Sequence changes in a minibinder against an archaeal JAB domain-containing protein

The target is a JAB domain-containing protein from Archaea.

Target sequence: MYLIKKETLEMIIHAAKNTYPKEFIGLLGSRLENNVIDELILTHSEYGNSTSSIYMDSKPVDNSIIGSVHSHPTNSNNPSDEDIHSFPKFGKIHLIISYPFNINAIKMFDSKGKLVEFKVIQ

Starting binder sequence: PSEAEARRLRRQARRLEREIREILAKISSSEERKETLVRLVLDIVGNPKKSKGLVFRLSFEGVPVEEAN

Structure prediction before any mutation:
Amino acid sequence: MYLIKKETLEMIIHAAKNTYPKEFIGLLGSRLENNVIDELILTHSEYGNSTSSIYMDSKPVDNSIIGSVHSHPTNSNNPSDEDIHSFPKFGKIHLIISYPFNINAIKMFDSKGKLVEFKVIQ
Amino acid sequence: PSEAEARRLRRQARRLEREIREILAKISSSEERKETLVRLVLDIVGNPKKSKGLVFRLSFEGVPVEEAN
Repeated sequence: MYLIKKETLEMIIHAAKNTYPKEFIGLLGSRLENNVIDELILTHSEYGNSTSSIYMDSKPVDNSIIGSVHSHPTNSNNPSDEDIHSFPKFGKIHLIISYPFNINAIKMFDSKGKLVEFKVIQ
Repeated sequence: PSEAEARRLRRQARRLEREIREILAKISSSEERKETLVRLVLDIVGNPKKSKGLVFRLSFEGVPVEEAN
């Protein structure tokens, strides 16, 4: 089970809202405690219509990066086949947030696209 | 990256960190600071001249800006 800091989740929500209707993509950091997501990591990316990319030289710089997050401008937070194909590059767990960009619109998946449980902490 | 490029990236990272910190220091609301931080960084990472080779780590303690490896 993974935990996410409320402040980190709120920043993810802000990123999705401020990028809409384009997709936002970022990386998830676990810096202080194992299985606690406490950083949103941003690097140069192209904010596309339905596609975003992270440059290869912006990949994880240390073991604190455990996964990815991206937004869908639709009301579906299910991963596409393209999403699932990309997941192993970024780590073990992956968040998708969909419109209208709140806690109920967030799902977590493993690198094979299987649903994973998480909880929000302070 | 070469030694010269690494030094340039470190200088750029420190400059961006300072600029972000100065803007956020003018905002008293914690929620407004978080939204502003995210908006500023999204604008920067969309500009390759400013952000190429850099990583922005957003947390409740601030935003360290670091070289990418």

However plausible they seem, the structures and binding effects described here are computed predictions, not measurements.

1. K34G/S59R is expected to be a far weaker binder than the starting design, which remains the working design. Binder Lys34, in helix 2, originally forms a salt bridge with target Glu10, while loop residue Ser59 grazes target Met11, Asp38 and Glu39. The mutant cannot be placed reliably on the target. Glycine removes a charge and may loosen the helix, and arginine may be too bulky despite the acidic residues nearby.

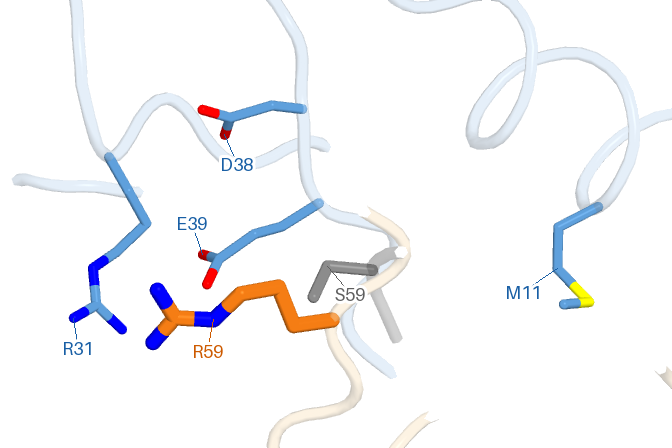
S59R, with the old side chain in gray, the new one in orange and target Met11, Arg31, Asp38 and Glu39 in blue. These views use one predicted model apiece and draw its polar contacts as dashes; the text follows the consensus of the predictions, so the two can differ.

2. E67K/N69Y is expected to make little difference and is not kept. Binder position 67, in strand 2, has no lasting target contact with either charge. The terminal Asn69 rests on target Val61 and hydrogen-bonds to its backbone, whereas tyrosine finds no regular partner, suggesting that this contact contributes little.

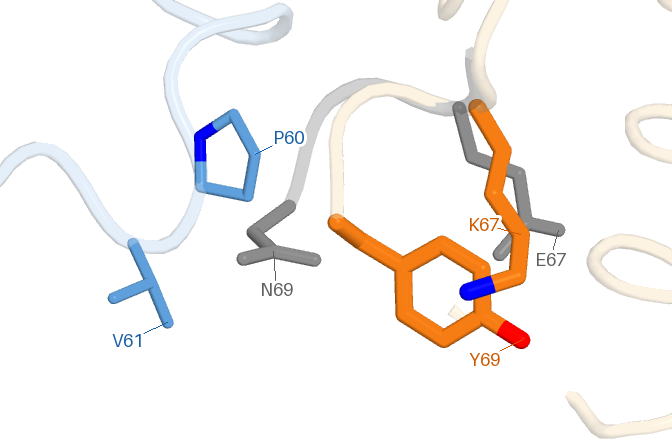
E67K/N69Y, shown with target Pro60 and Val61.

3. V41Y/L58V is expected to hurt binding greatly and is discarded. Before and after, binder position 41 in helix 2 lies against target Leu42, while position 58 in strand 1 touches target Met11, Leu40 and Leu42 and pairs with the Leu40 backbone. These unchanged partners do not explain the loss, although a larger residue at 41 or a shorter one at 58 may fit this hydrophobic surface less well.

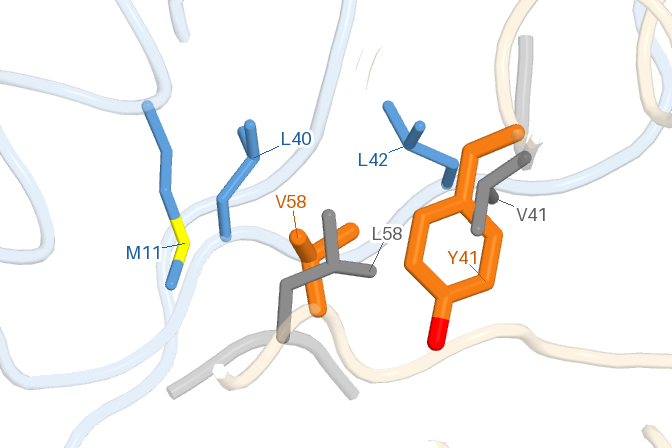
V41Y/L58V beside target Met11, Leu40 and Leu42.

4. With L37E/L42G, much weaker binding is expected, so the working design stands. In helix 2, binder Leu37 only brushes target Met11, but binder Leu42 sits against target Ala15 and Tyr47. No dependable bound arrangement emerges for the mutant. Removing a hydrophobic side chain, destabilizing the helix with glycine and placing a charge near methionine could all contribute.

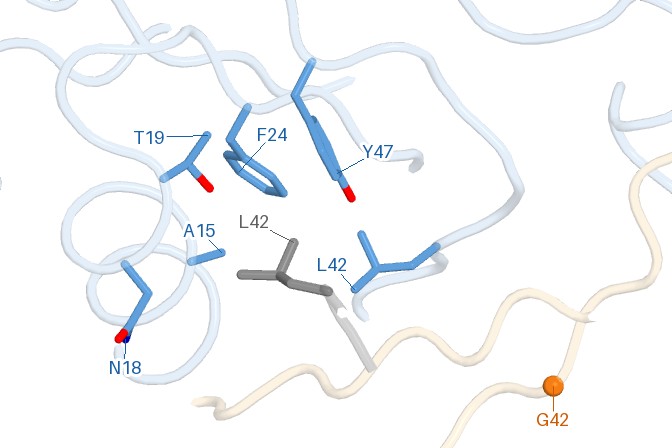
L42G, overlaid on the earlier pose, with target Ala15, Asn18, Thr19, Phe24, Leu42 and Tyr47.

5. The V41M/R57M mutant is expected to be a much weaker binder and is dropped. Binder Met41 still meets target Leu42. In strand 1, binder Arg57 forms salt bridges with target Glu39 and Asp62 and a hydrogen bond with Ser64; methionine keeps only the packing against Glu39 and Ile41. Losing this polar network is a likely cost, which new contacts from binder Leu42 to target Asn18 and Phe24 apparently do not offset.

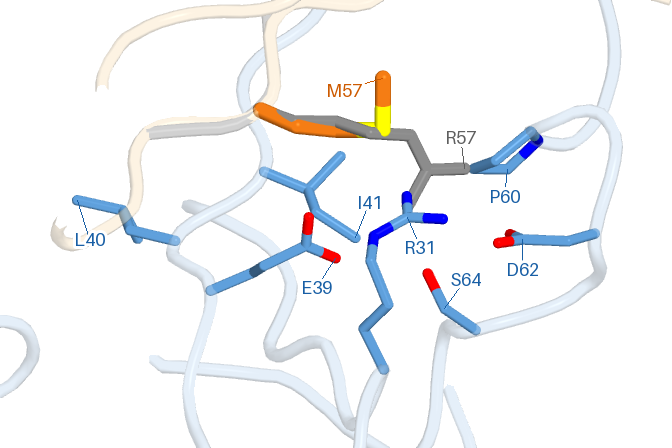
R57M among target Arg31, Glu39, Ile41, Asp62 and Ser64.

6. S30K/E35K is expected to leave binding about the same and is not adopted. In helix 2, binder Lys30 gains a salt bridge with target Glu7, where serine had no stable partner. Binder Lys35 lies against target His14, as glutamate did, and adds a backbone hydrogen bond to it. The extra contacts bring no evident benefit, perhaps because water competes for these polar groups.

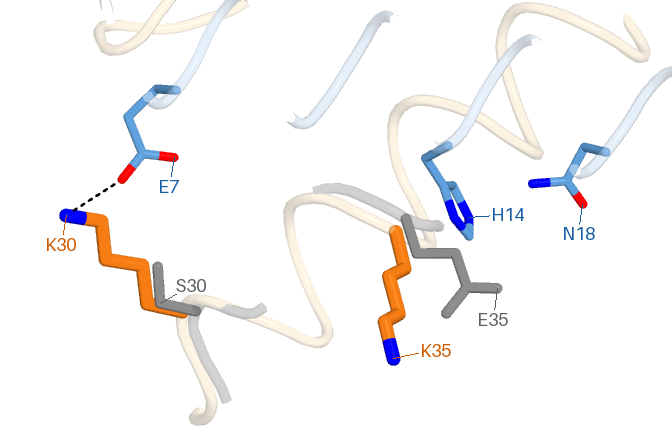
S30K/E35K with target Glu7, His14 and Asn18.

7. V38S/F56M is expected to hurt severely and is set aside. Binder Val38, in helix 2, nestles among target Met11, His14 and Ala15, and Phe56, in strand 1, meets target Leu42 through both packing and backbone pairing. The mutant's position on the target is uncertain. A small polar serine probably suits the largely nonpolar patch poorly, but loss of the aromatic ring may also matter.

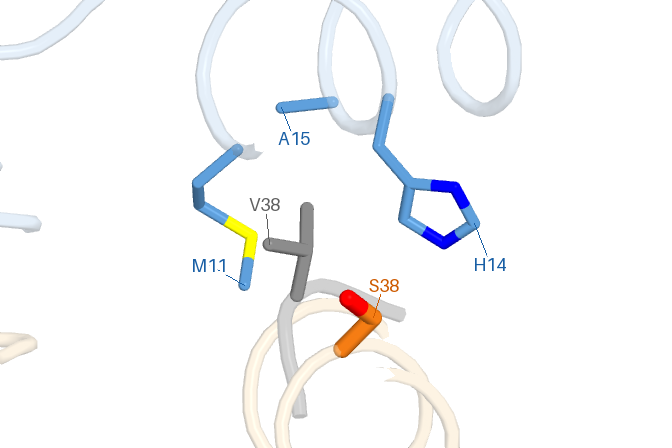
V38S facing target Met11, His14 and Ala15.

8. R39D/F60G is expected to help, and the mutant becomes the working design. In helix 2, binder Arg39 hardly reaches target Asn18, whereas aspartate hydrogen-bonds to both His14 and Asn18 and rests against His14. Binder loop position 60 trades packing against target Glu7 for a backbone hydrogen bond. Elsewhere, binder Glu35 gains a backbone hydrogen bond to target His14, and binder Leu42 reaches target Phe24. A short carboxylate seems well matched to the histidine and asparagine donors, though either change could supply the benefit.

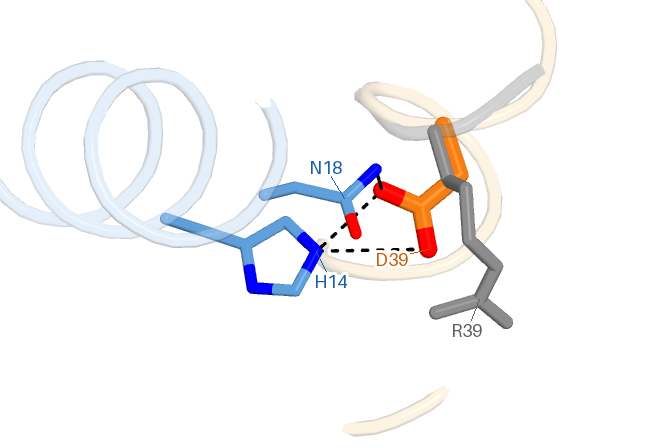
R39D next to target His14 and Asn18.

9. F56Y/R57H is expected to give a weaker binder than the new working design and is not kept. Binder Tyr56 preserves the packing and backbone bond with target Leu42. Binder His57 still touches target Glu39 and Ile41 and hydrogen-bonds to Glu39, but lacks arginine's salt bridges and its bond to Ser64. Being shorter and mostly neutral, histidine probably cannot span this acidic site.

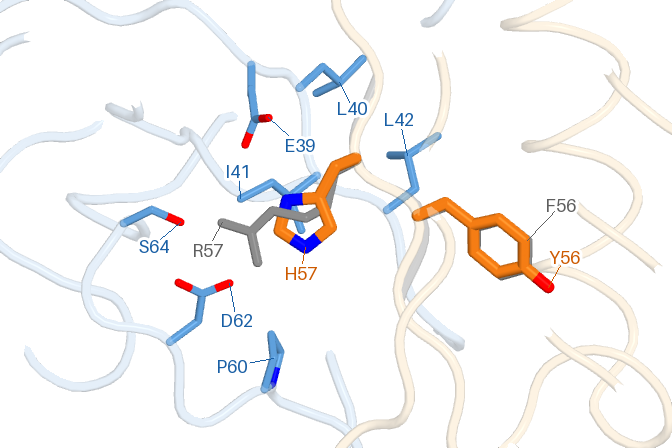
F56Y/R57H with target Glu39, Ile41, Leu42, Asp62 and Ser64.

10. For V38I/L58Y, the expectation is a far weaker binder, and neither change is retained. Binder Ile38 has the same partners as valine. Binder Tyr58 keeps the backbone bond to target Leu40 and the Met11 contact, but gives up packing against target Leu40 and Leu42 to touch and hydrogen-bond with Glu7. Together with mutant 3, this suggests that leucine fits position 58 particularly well, although neither mutant tests it alone.

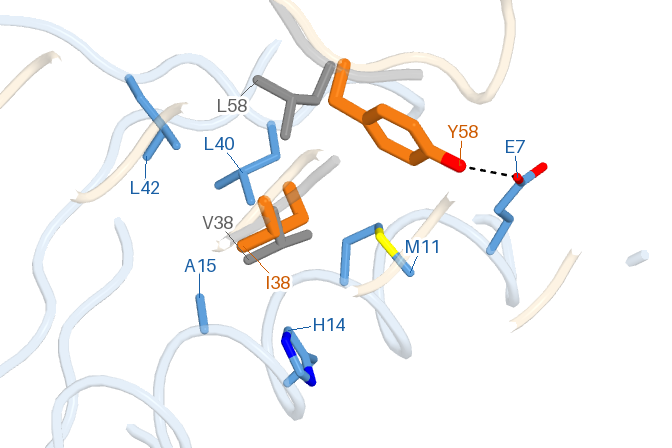
V38I/L58Y amid target Glu7, Met11, His14, Ala15, Leu40 and Leu42.

11. E35L/V55P is expected to hurt substantially, leaving the working design as it is. Binder Leu35 stays against target His14 but loses the backbone hydrogen bond. In strand 1, binder Val55 contacts target Pro60, whereas proline merely skims target Ile41, Leu42 and Thr43. Binder Phe56 and Arg57 also lose packing against target Leu42 and Arg31, respectively. Proline, with its constrained backbone and missing amide hydrogen, may distort the strand.

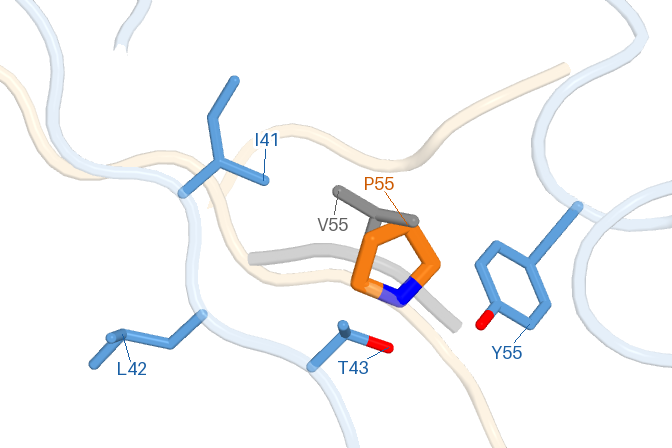
V55P, with the earlier binder overlaid on the new pose, near target Ile41, Leu42, Thr43 and Tyr55.

12. F56P/R57K is expected to weaken binding sharply and is discarded. The mutant yields no trustworthy complex, so its contacts are unknown. Proline removes the ring of binder Phe56 and may disrupt its backbone pairing with target Leu42. Lysine keeps the positive charge but may not bridge target Glu39, Asp62 and Ser64 as arginine's broader guanidinium group does.

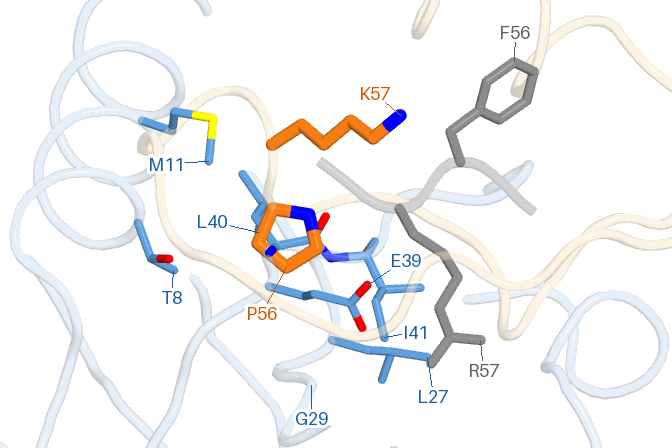
F56P/R57K, overlaid on the earlier pose, with target Met11, Glu39, Leu40 and Ile41.

13. The E35D/P64R mutant is expected to be a stronger binder and takes over as the working design. Binder Asp35 keeps glutamate's packing and backbone hydrogen bond with target His14. In strand 2, binder Pro64 has no persistent target contact, and arginine there approaches the similarly charged target Arg31. Binder Leu42 gains contact with target Tyr47, while binder Arg57 stops packing against Arg31. The changed residues' own contacts do not explain the gain; removing proline from a strand may help indirectly.

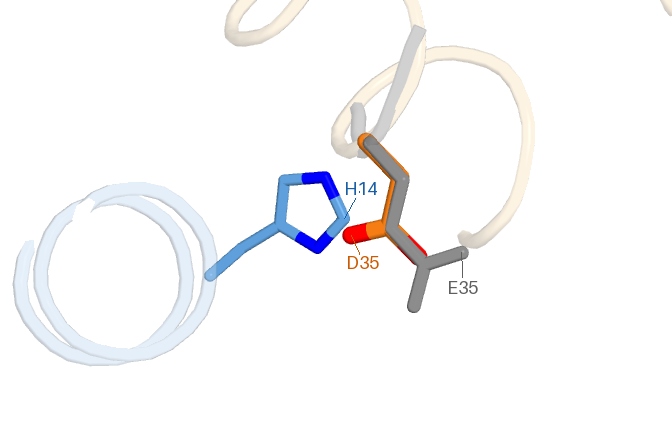
E35D alongside target His14.

14. D35E/S51A is expected neither to help nor to hurt, so Asp35 and Ser51 stay. Binder position 35 keeps the same contacts with target His14, and loop position 51 remains at the fringe of target His44, while binder Leu42 loses contact with target Thr19. Tolerance of the returning glutamate points to P64R as the likelier source of the previous gain, provided S51A masks nothing.

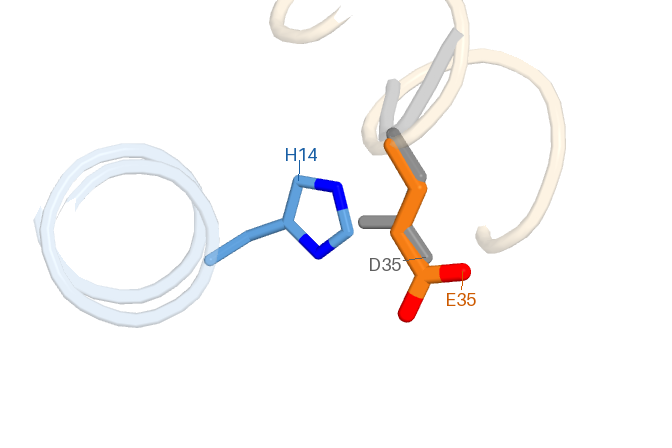
D35E alongside target His14.

15. With K34I/P48V, binding is expected to be essentially unchanged, and the mutant is not carried forward. Like lysine, binder Ile34 lies against target Glu7, Glu10 and Met11, but it cannot form the Glu10 salt bridge. Valine at binder loop position 48 preserves proline's contact with target His44, while binder Val55 loses target Pro60. Packing at position 34 may therefore matter more than charge, which would also fit the glycine in mutant 1.

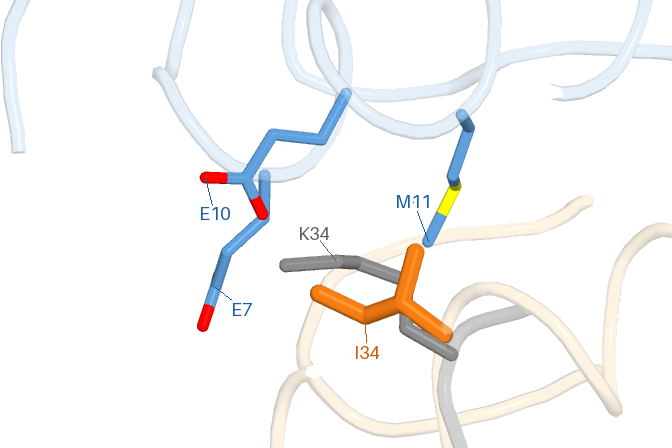
K34I against target Glu7, Glu10 and Met11.

16. V41H/S59N is expected to hurt binding markedly and is dropped. Binder Val41 rests on target Leu42, which histidine scarcely contacts. Binder Asn59 gains packing and a hydrogen bond with target Glu39, where serine made only glancing contact. A polar ring at position 41 may cost more hydrophobic packing than the new bond repays, though asparagine could itself be unfavorable.

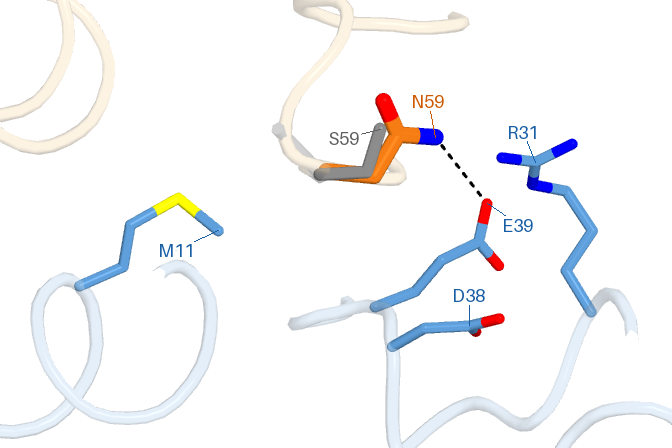
S59N near target Met11, Arg31, Asp38 and Glu39.

The best design overall is mutant 13, which carries E35D/R39D/F60G/P64R. It is expected to be a far stronger binder than the starting design, and its interface is modelled with confidence.

Final binder sequence: PSEAEARRLRRQARRLEREIREILAKISSSEERKDTLVDLVLDIVGNPKKSKGLVFRLSGEGVRVEEAN

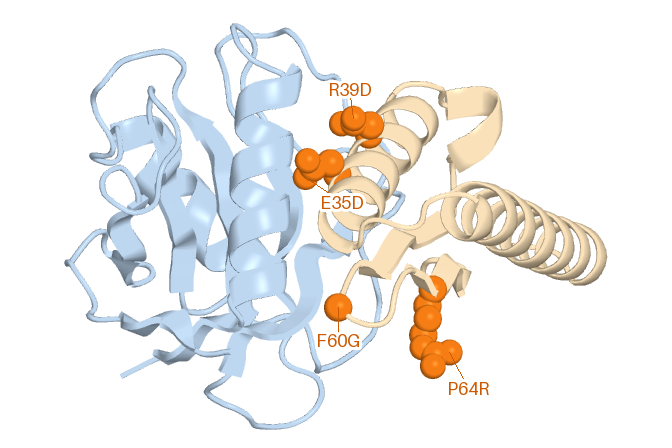
The whole final complex, with the target in pale blue, the binder in pale orange and side chains that differ from the start as orange spheres.

The predictions favor a binder that meets this target with a helix and a strand. On helix 2, binder Val38, Val41, Leu42 and Val45 supply aliphatic side chains to a surface that includes target Met11, Ala15, Phe24, Leu42 and Tyr47. Beside them, the favored design has a short hydrogen-bond acceptor, Asp39, for target His14 and Asn18, although it arrives together with Gly60. Binder position 34 accepts lysine or isoleucine, and position 35 accepts aspartate, glutamate or lysine.

On strand 1, the predictions favor backbone pairing of binder positions 56 and 58 with target Leu42 and Leu40, an aromatic residue at 56, leucine at 58, and arginine at 57 to engage target Glu39, Asp62 and Ser64. In strand 2, arginine appears preferable to proline at binder position 64. Because every mutant pairs two changes, the features to avoid are inferences: proline in strand 1, glycine at helix contact positions, polar or differently sized residues at the hydrophobic positions, and replacement of Arg57. An added salt bridge or hydrogen bond does not by itself ensure stronger predicted binding.